The target is a Fis family transcriptional regulator from Paraburkholderia terrae.

Target sequence: MLLPLNAAAARAQSLNYHLAFAVCRSGSGKQDNFNQLTLVMYLTWLLQQRGYGALPVERYQAAEQGIESAFVRANDCGTWELTSEAAVSFEAILALHDSQLSIVPVHLIKSAEQVLMRVVAGEIPPPIPEAS

Starting minibinder sequence: GESKEEIYEEMRDEIIDYFDDARDDYQDWYDDLAEIAKDLIREGDDDDDADEKIKELEKIYDDMKDDNRDNLERQKRARLDELDDEYLEELLD

Co-folded model of the target and the binder:
Amino acid sequence: MLLPLNAAAARAQSLNYHLAFAVCRSGSGKQDNFNQLTLVMYLTWLLQQRGYGALPVERYQAAEQGIESAFVRANDCGTWELTSEAAVSFEAILALHDSQLSIVPVHLIKSAEQVLMRVVAGEIPPPIPEAS
Amino acid sequence: GESKEEIYEEMRDEIIDYFDDARDDYQDWYDDLAEIAKDLIREGDDDDDADEKIKELEKIYDDMKDDNRDNLERQKRARLDELDDEYLEELLD
Repeated sequence: MLLPLNAAAARAQSLNYHLAFAVCRSGSGKQDNFNQLTLVMYLTWLLQQRGYGALPVERYQAAEQGIESAFVRANDCGTWELTSEAAVSFEAILALHDSQLSIVPVHLIKSAEQVLMRVVAGEIPPPIPEAS
Repeated sequence: GESKEEIYEEMRDEIIDYFDDARDDYQDWYDDLAEIAKDLIREGDDDDDADEKIKELEKIYDDMKDDNRDNLERQKRARLDELDDEYLEELLD
């Protein structure tokens, strides 16, 4: 088995996402913080699809809807909000992401990040299936 | 020389140690994260609101610790099951 990220790198990544979550949850979030939540949501999903996790797709769909709602609200009202439902979904996502950071080989994380960058650039569609 | 059973048991022990170490490391890390999140709340102005928010954060991080542990245990079990299936197939050949 190839090695995961070293502990310092993994903890730095974990901390960045937890700080974004704490700020968004407190009501002080801004676009950059919600962008970070979007990144961890998609990265966690991509790693789960590679065999690392079993969080129900409904959790990801709820988180994604919360992100979309936050951006619509910001555009319409100038204020950022993470709803309670979305916050619960991100709690589960962050916990899974941290387990992924501790065990997923670094080359698989890098590969998933390459896909994530294409999603961000709009070159491929968001990877989470739409709720029906 | 090592028998197939000895190799299997060594691989099994390696999987267990790998996941148990990750679990223990992240349980400790979550204690640190909880303190960081609580310090953010303590930077606020209102002591009464701070106490309520801190209790909520403690609950959130307790739940996240449980989720993280459960995630690692599930992945550990999956890897052990995979090893068991491979070993059983080798014995049947």

All structures and outcomes described here are computed predictions, and none has been checked by experiment.

## Mutant 1: positions 36 and 56

The Ile36→Lys/Glu56→Lys mutant is predicted to lose much of the starting binder's affinity. Ile36, on the binder's first helix, only grazes target Leu15 and Leu19, while Glu56, on the second, forms a salt bridge with target Arg25. The mutant cannot be placed reliably, so its contacts are unknown. One lysine would bring charge to a greasy patch and the other would face a like charge, and either could be at fault. The starting sequence remains the working design.

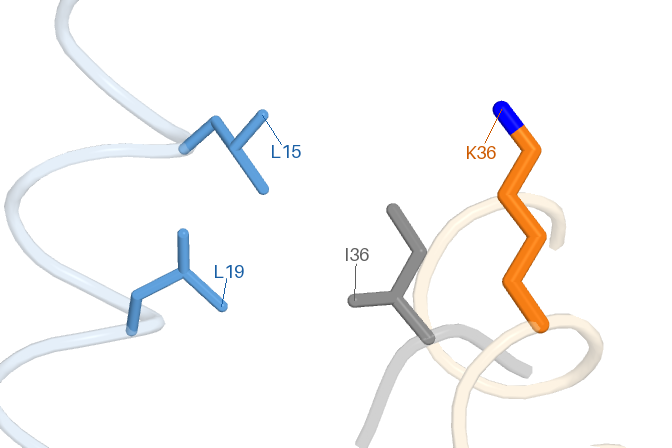
Ile36→Lys overlaid on the starting pose, with the old side chain in gray, the new one in orange, and target Leu15 and Leu19 in blue. Here and below, any dashes link polar atoms that lie close in one sampled model; the discussion ignores those that don't recur across predictions.

## Mutant 2: positions 40 and 56

After Leu40→Tyr/Glu56→Gln, the predicted affinity is about the same. Leu40 skims target Leu19 and Ala22, whereas the larger tyrosine rests on target Val23. Gln56 trades the salt bridge with target Arg25 for a hydrogen bond. The charge at 56 may be dispensable, or the new packing may offset its loss. Neither replacement is kept.

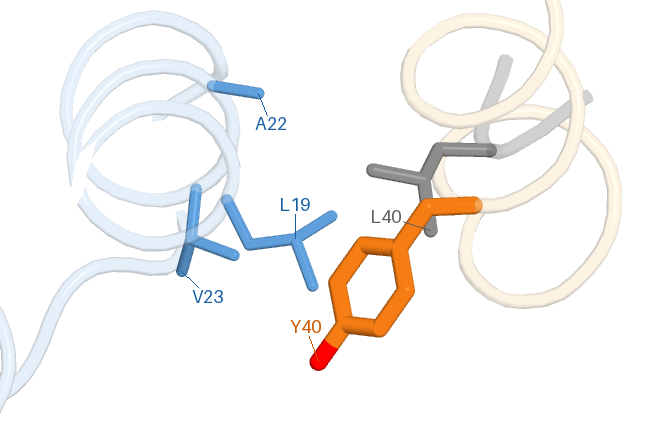
Leu40→Tyr beside target Leu19, Ala22 and Val23.

## Mutant 3: positions 60 and 68

The binder is altered by Ile60→Ser/Asn68→His, and its modelled grip tightens. Ile60 lies against target Arg25 and Glu91, a hydrocarbon between charged groups, and serine hydrogen-bonds to both instead. Asn68 bonds to the backbone of target Ala95, while the histidine ring lies against target Asp98 and Ser99.

A hydroxyl plausibly suits the charged pair better, and a ring offers more surface, but the credit cannot be divided. Both replacements enter the working design.

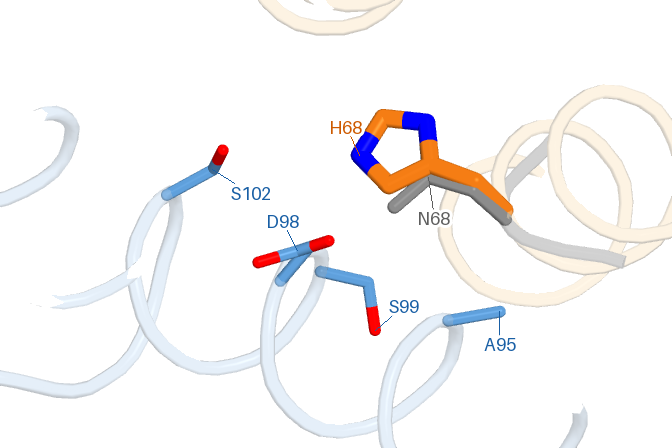
Asn68→His with target Ala95, Asp98, Ser99 and Ser102.

## Mutant 4: positions 37 and 64

The Ala37→Leu/Met64→Ile mutant is expected to gain affinity. Ala37 scarcely reaches target Ala22, and leucine closes the gap. Ile64 keeps methionine's partners, target His18, Glu91 and Ala95, but its branched side chain has less flexibility to lose on binding. Either effect could explain the gain. Nearby, binder Tyr26 takes over the hydrogen bond to target Ser14 from binder Trp29. Both replacements are carried forward.

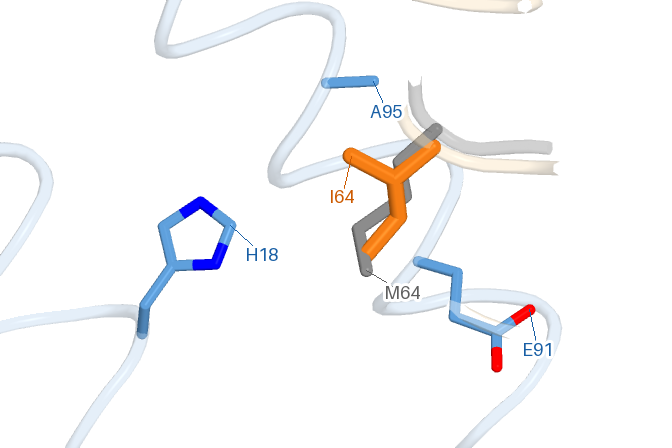
Met64→Ile among target His18, Glu91 and Ala95.

## Mutant 5: positions 57 and 64

After Leu57→His/Ile64→Arg, the computed affinity is far lower. Leu57 has only a glancing contact with target Arg25, but Ile64 nestles against target His18, Glu91 and Ala95. No dependable bound structure emerges for the mutant. Arginine might seem a natural partner for the glutamate, yet it is probably too long and polar for a site that accepts methionine and isoleucine. His57 may share the blame, and both are discarded.

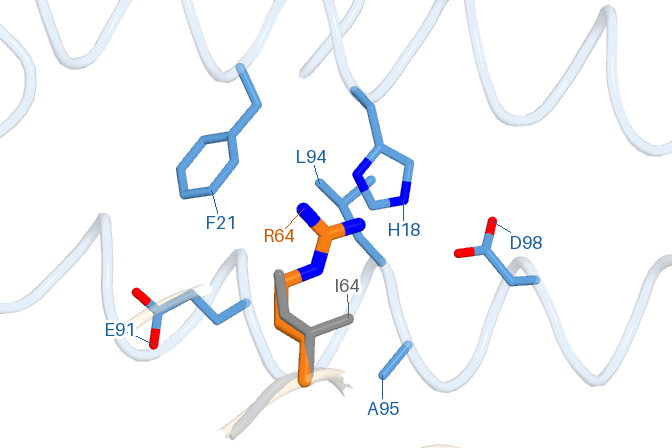
Ile64→Arg overlaid on the working design's pose, with target residues including His18, Phe21, Glu91 and Ala95.

## Mutant 6: position 63

Altering the binder by Asp63→Arg tightens its predicted hold on the target. Asp63 sits close to target Glu91, negative against negative, and arginine turns that encounter into a salt bridge. It also approaches the positive target Arg25, but the attraction apparently outweighs this repulsion. Because the replacement comes alone, the gain belongs to it, and Arg63 joins the working design.

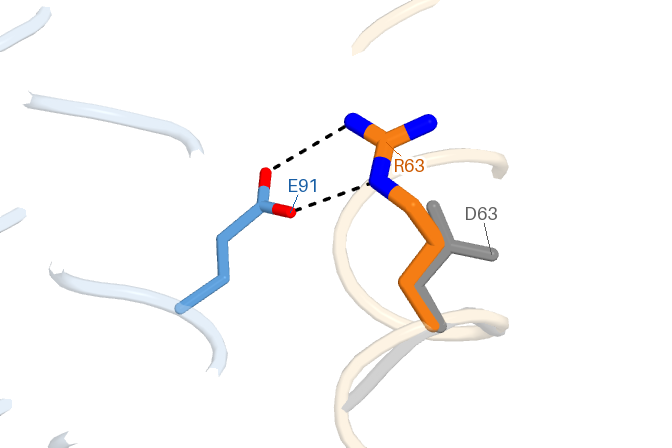
Asp63→Arg next to target Glu91.

## Mutant 7: positions 45 and 77

The Asp45→His/Arg77→Glu mutant is predicted to lose affinity. Position 45 lies in a loop and 77 on the second helix, and neither makes lasting contact with the target before or after. At the interface, the hydrogen bond to target Ser14 passes from binder Tyr26 back to Trp29, which leaves target His18. The contacts do not explain how these replacements would cause that. The working design is unchanged.

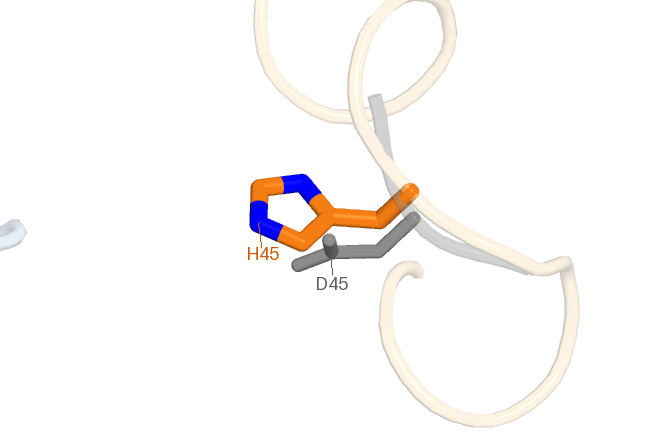
Asp45→His, with no target residue near enough to draw.

## Mutant 8: positions 29 and 68

After Trp29→Thr/His68→Asp, the modelled affinity drops steeply. Trp29 spreads its ring across target Arg11, Ser14, Leu15 and His18, a surface that threonine is too small to cover. His68 rests on target Asp98 and Ser99, where aspartate would set acid beside acid. Both are plausible causes, but the mutant has no trustworthy pose in which to examine them. Neither replacement is retained.

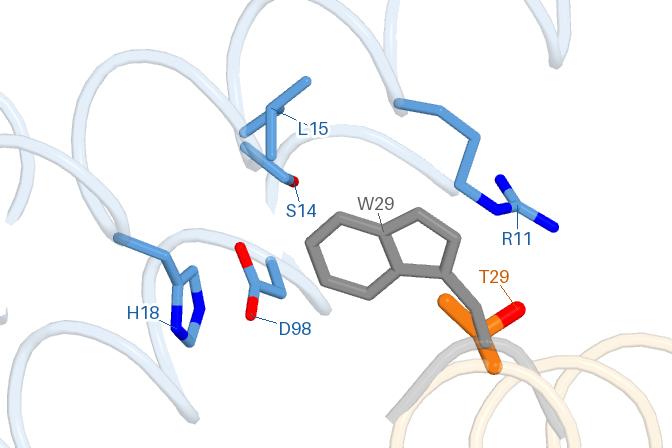
Trp29→Thr overlaid on the working design's pose, with target Arg11, Ser14, Leu15, His18 and Asp98.

## Mutant 9: positions 18 and 40

The binder receives Tyr18→His/Leu40→Val, and its computed grip loosens. His18 of the binder preserves tyrosine's hydrogen bond to the backbone of target Ser102, and neither leucine nor valine at 40 steadily touches the target here. The direct contacts therefore leave the loss unexplained, although binder Tyr26 and Trp29 rearrange as in mutant 7. The pair is set aside.

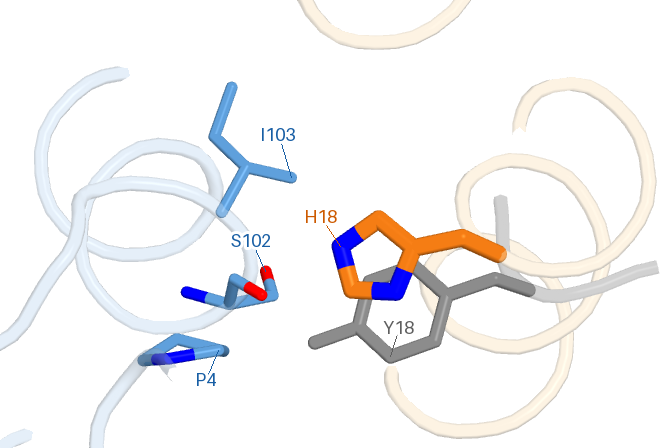
Tyr18→His near target Pro4, Ser102 and Ile103.

## Mutant 10: position 75

The Gln75→Ile mutant is expected to bind more weakly. Both side chains lie against target Tyr52 and Ile103, so extra hydrophobicity wins no new partner. Elsewhere, binder Tyr18 shifts toward target Pro4 and Ile103, and binder Tyr26 loses its contact with target Arg11 and its bond to target Ser14. Isoleucine branches close to the backbone and may fit less well than the longer, polar glutamine. Gln75 stays.

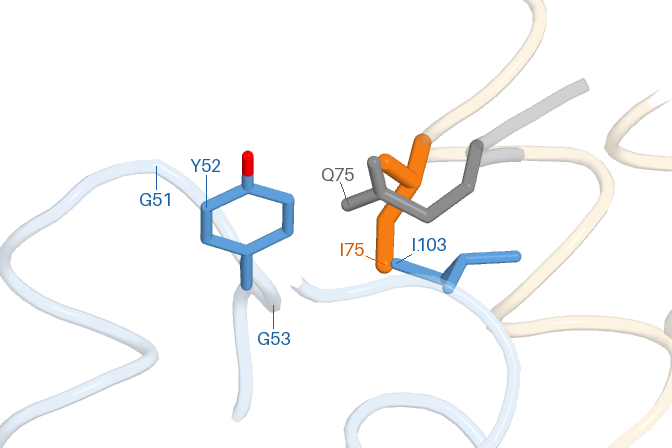
Gln75→Ile with target Gly51, Tyr52, Gly53 and Ile103.

## Mutant 11: positions 68 and 74

After His68→Asn/Arg74→Asp, the predicted affinity is lower. Asparagine regains its bond to the backbone of target Ala95 but gives up histidine's packing against target Asp98 and Ser99. Asp74 loses arginine's faint contact with target Ala54. The result fits a contribution from His68 in mutant 3, though the charge reversal at 74 prevents a firm conclusion. The working design keeps His68 and Arg74.

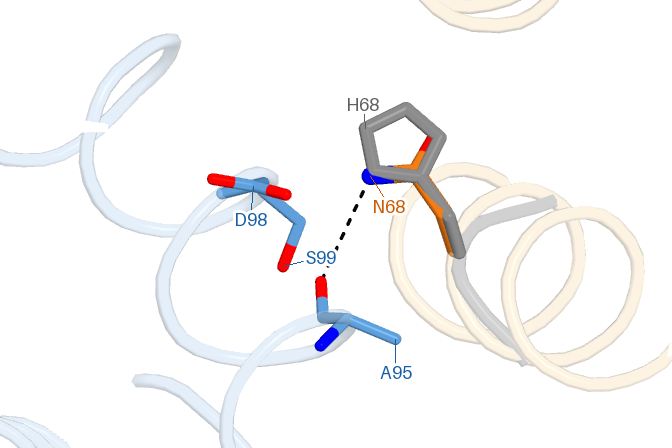
His68→Asn beside target Ala95, Asp98 and Ser99.

## Mutant 12: positions 19 and 53

The binder is changed by Phe19→His/Lys53→Leu, which weakens its modelled hold. Phe19 presses against target Ile103, whereas the smaller, more polar histidine only brushes it. Position 53 has no stable target contact with either side chain. Lost hydrophobic packing is a tempting explanation, but this pair cannot establish it. Neither replacement is adopted.

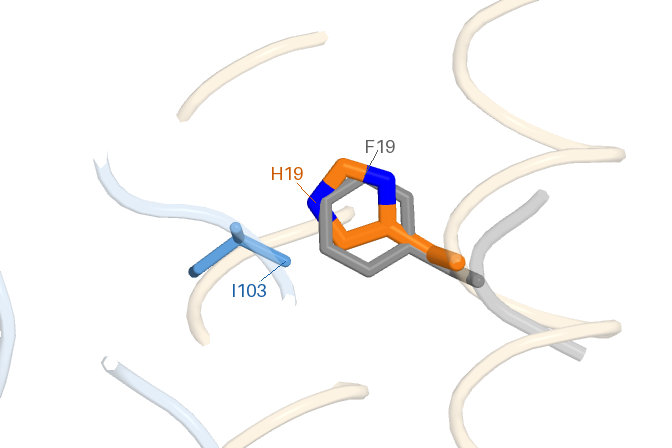
Phe19→His next to target Ile103.

## Mutant 13: positions 18 and 33

The Tyr18→Phe/Leu33→Phe mutant is predicted to keep roughly the affinity of the working design. Lacking the hydroxyl, Phe18 gives up the backbone bond to target Ser102 and settles against target Pro4 and Ile103. Phe33 retains leucine's contact with target His18 and extends to target Leu15 and Leu19. Both rings may simply be tolerated, or a gain may cancel a loss, so a broader contact is no guarantee of improvement. Tyr18 and Leu33 remain.

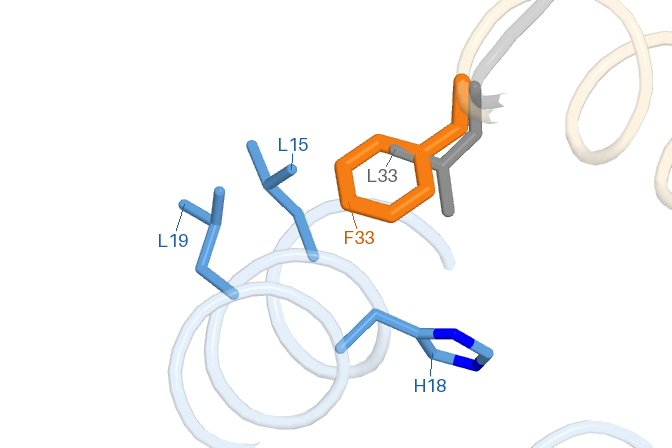
Leu33→Phe with target Leu15, His18 and Leu19.

## Mutant 14: position 53

After Lys53→Leu alone, the computed affinity is lower. Neither residue steadily contacts the target, and although binder Tyr26 and Trp29 rearrange as in mutant 7, no direct cause is evident. This changes the reading of mutant 12, whose loss need not come from Phe19→His at all. Lys53 is retained.

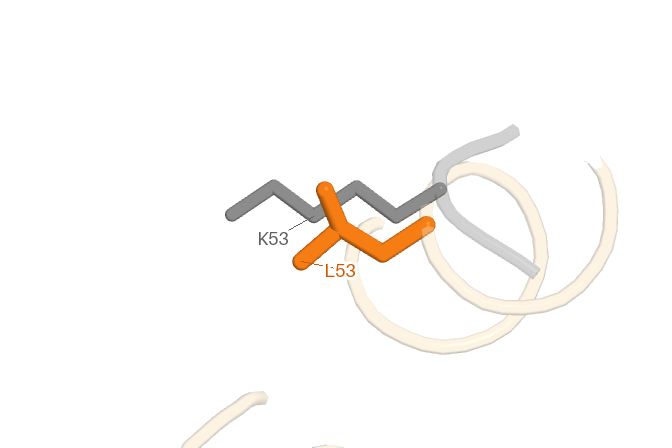
Lys53→Leu, with no target residue close enough to show.

## Mutant 15: positions 22 and 26

The binder is altered by Ala22→Arg/Tyr26→Asp, and its predicted grip slackens. Ala22 hardly meets target Ser102, while arginine lies against both that residue and target Ala7. Asp26 forms a salt bridge with target Arg11, but sacrifices tyrosine's packing on target Arg11, Ser14 and Asp98 and its hydrogen bond to the serine. Binder Tyr30 also loses contact with target His18. The new interactions probably cannot make up for a well-seated ring, though Arg22 could carry its own cost. Both replacements are dropped.

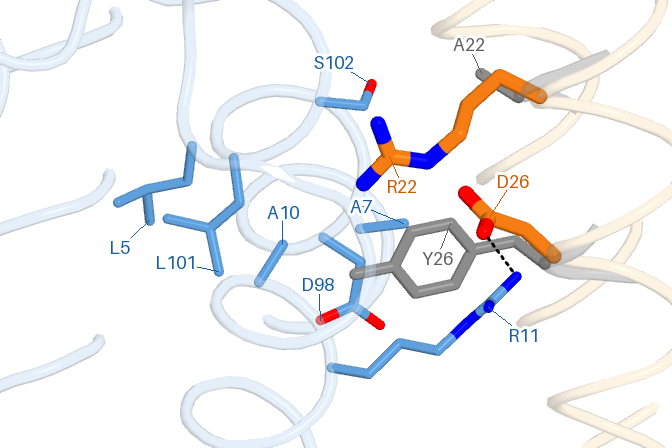
Ala22→Arg/Tyr26→Asp with target residues including Ala7, Arg11, Asp98 and Ser102.

## Mutant 16: positions 60 and 63

The Ser60→Ile/Arg63→Asp mutant is expected to lose affinity. Restoring these starting residues exchanges serine's hydrogen bonds to target Arg25 and Glu91 for simple packing, and replaces the salt bridge to that glutamate with a like charge. Mutant 6 suggests that Asp63 could account for the loss by itself, so the separate worth of serine remains open. The working design stands.

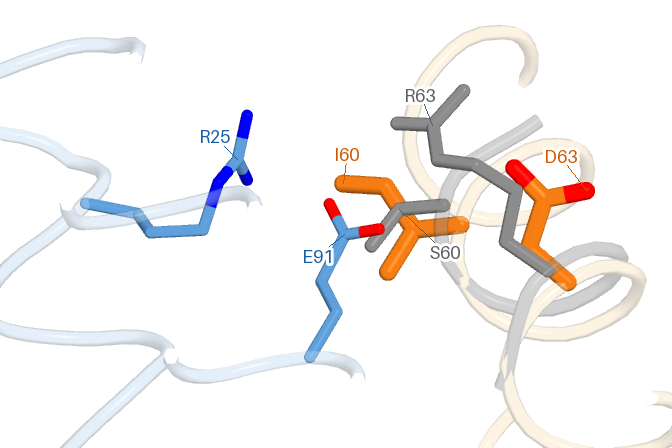
Ser60→Ile/Arg63→Asp beside target Arg25 and Glu91.

## Mutant 17: position 63

After Arg63→Phe, the modelled affinity is much lower. The salt bridge with target Glu91 disappears, and the ring makes only marginal contact there. If arginine helped merely by removing aspartate's repulsion, a neutral residue might serve as well. This large loss suggests that the positive charge itself matters, or that a bulky nonpolar ring suits these charged surroundings poorly. Arg63 stays.

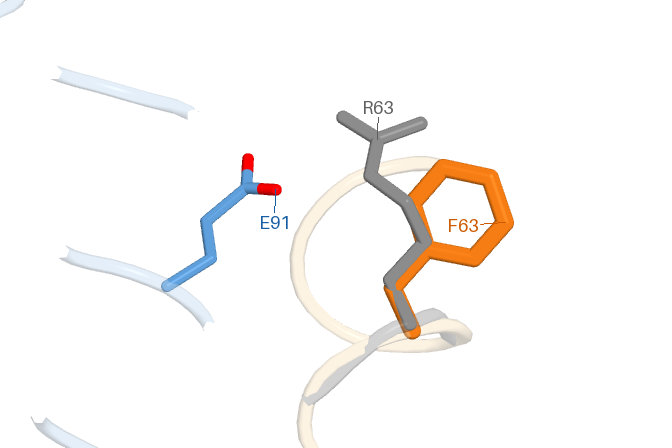
Arg63→Phe near target Glu91.

## Mutant 18: position 93

Altering the binder by Asp93→Ser leaves its predicted grip about as it was. This residue ends the chain, and neither side chain has a persistent target contact, so little effect is unsurprising. The working design keeps Asp93.

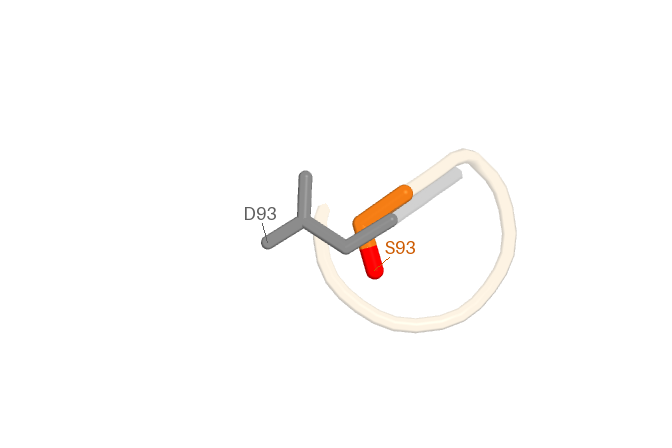
Asp93→Ser, with no target residue within drawing range.

## Mutant 19: positions 37 and 75

The Leu37→Arg/Gln75→Met mutant is predicted to lose a great deal of affinity. Arg37 abandons leucine's contact with target Ala22 and finds no steady partner. Met75 keeps glutamine's contacts with target Tyr52 and Ile103 and adds target Ser99. The binder also shifts on the target, and its Tyr26 loses the bond to target Ser14. A long, charged residue at a small hydrophobic contact is a likely cause, but mutant 10 shows that position 75 is sensitive too. Neither replacement is kept.

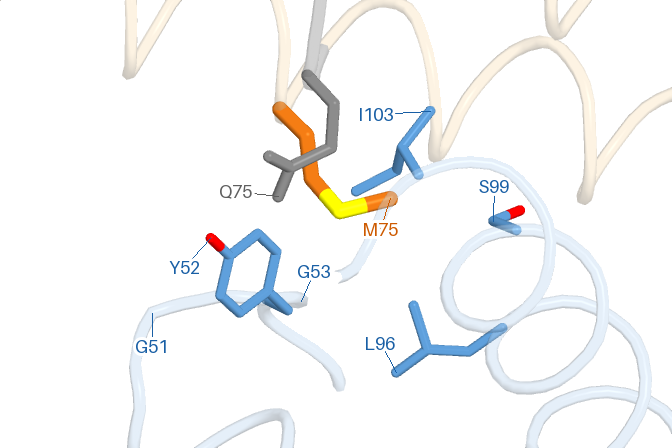
Gln75→Met with target residues including Tyr52, Leu96, Ser99 and Ile103.

## The resulting design and what the target favors

The best design is mutant 6, which carries Ala37→Leu/Ile60→Ser/Asp63→Arg/Met64→Ile/Asn68→His relative to the start. It is predicted to bind far more strongly than the starting binder, and its interface is modelled with confidence.

Final sequence: GESKEEIYEEMRDEIIDYFDDARDDYQDWYDDLAEILKDLIREGDDDDDADEKIKELEKSYDRIKDDHRDNLERQKRARLDELDDEYLEELLD

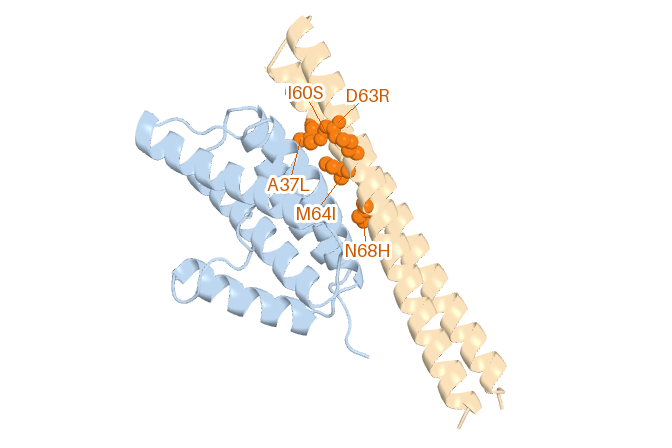
The whole final complex, with the target in pale blue, the binder in pale orange, and side chains that differ from the start as orange spheres.

On the binder's first helix, the predictions favor aromatic and hydrophobic side chains. Tyr26 and Trp29 together cover target Arg11, Ser14, Leu15 and His18, Leu33 meets target His18, and Leu37 reaches target Ala22. Binder Tyr18 and Phe19 engage target Ser102 and Ile103, and phenylalanines at binder positions 18 and 33 are tolerated as a pair. Binder Tyr30, along with Tyr61 on the second helix, also lies against target His18, though neither is tested by replacement.

On the second helix, the predictions favor polar partners for target Arg25 and Glu91. Arginine at 63 has the clearest support, as the only gain traced to a single replacement. A small hydrogen-bonding residue at 60, a compact hydrophobe at 64 and histidine at 68 are supported only through paired replacements, as is leucine at 37. Glutamine is preferred to isoleucine at 75.

The predictions argue against aspartate or phenylalanine at 63. With less certainty about individual blame, they also disfavor shrinking the rings at 26 and 29, putting positive charge at 36, 37 or 64, and facing target Arg25 or Asp98 with like charges at 56 or 68. Even positions without steady target contact, such as 53, cannot be assumed free to change.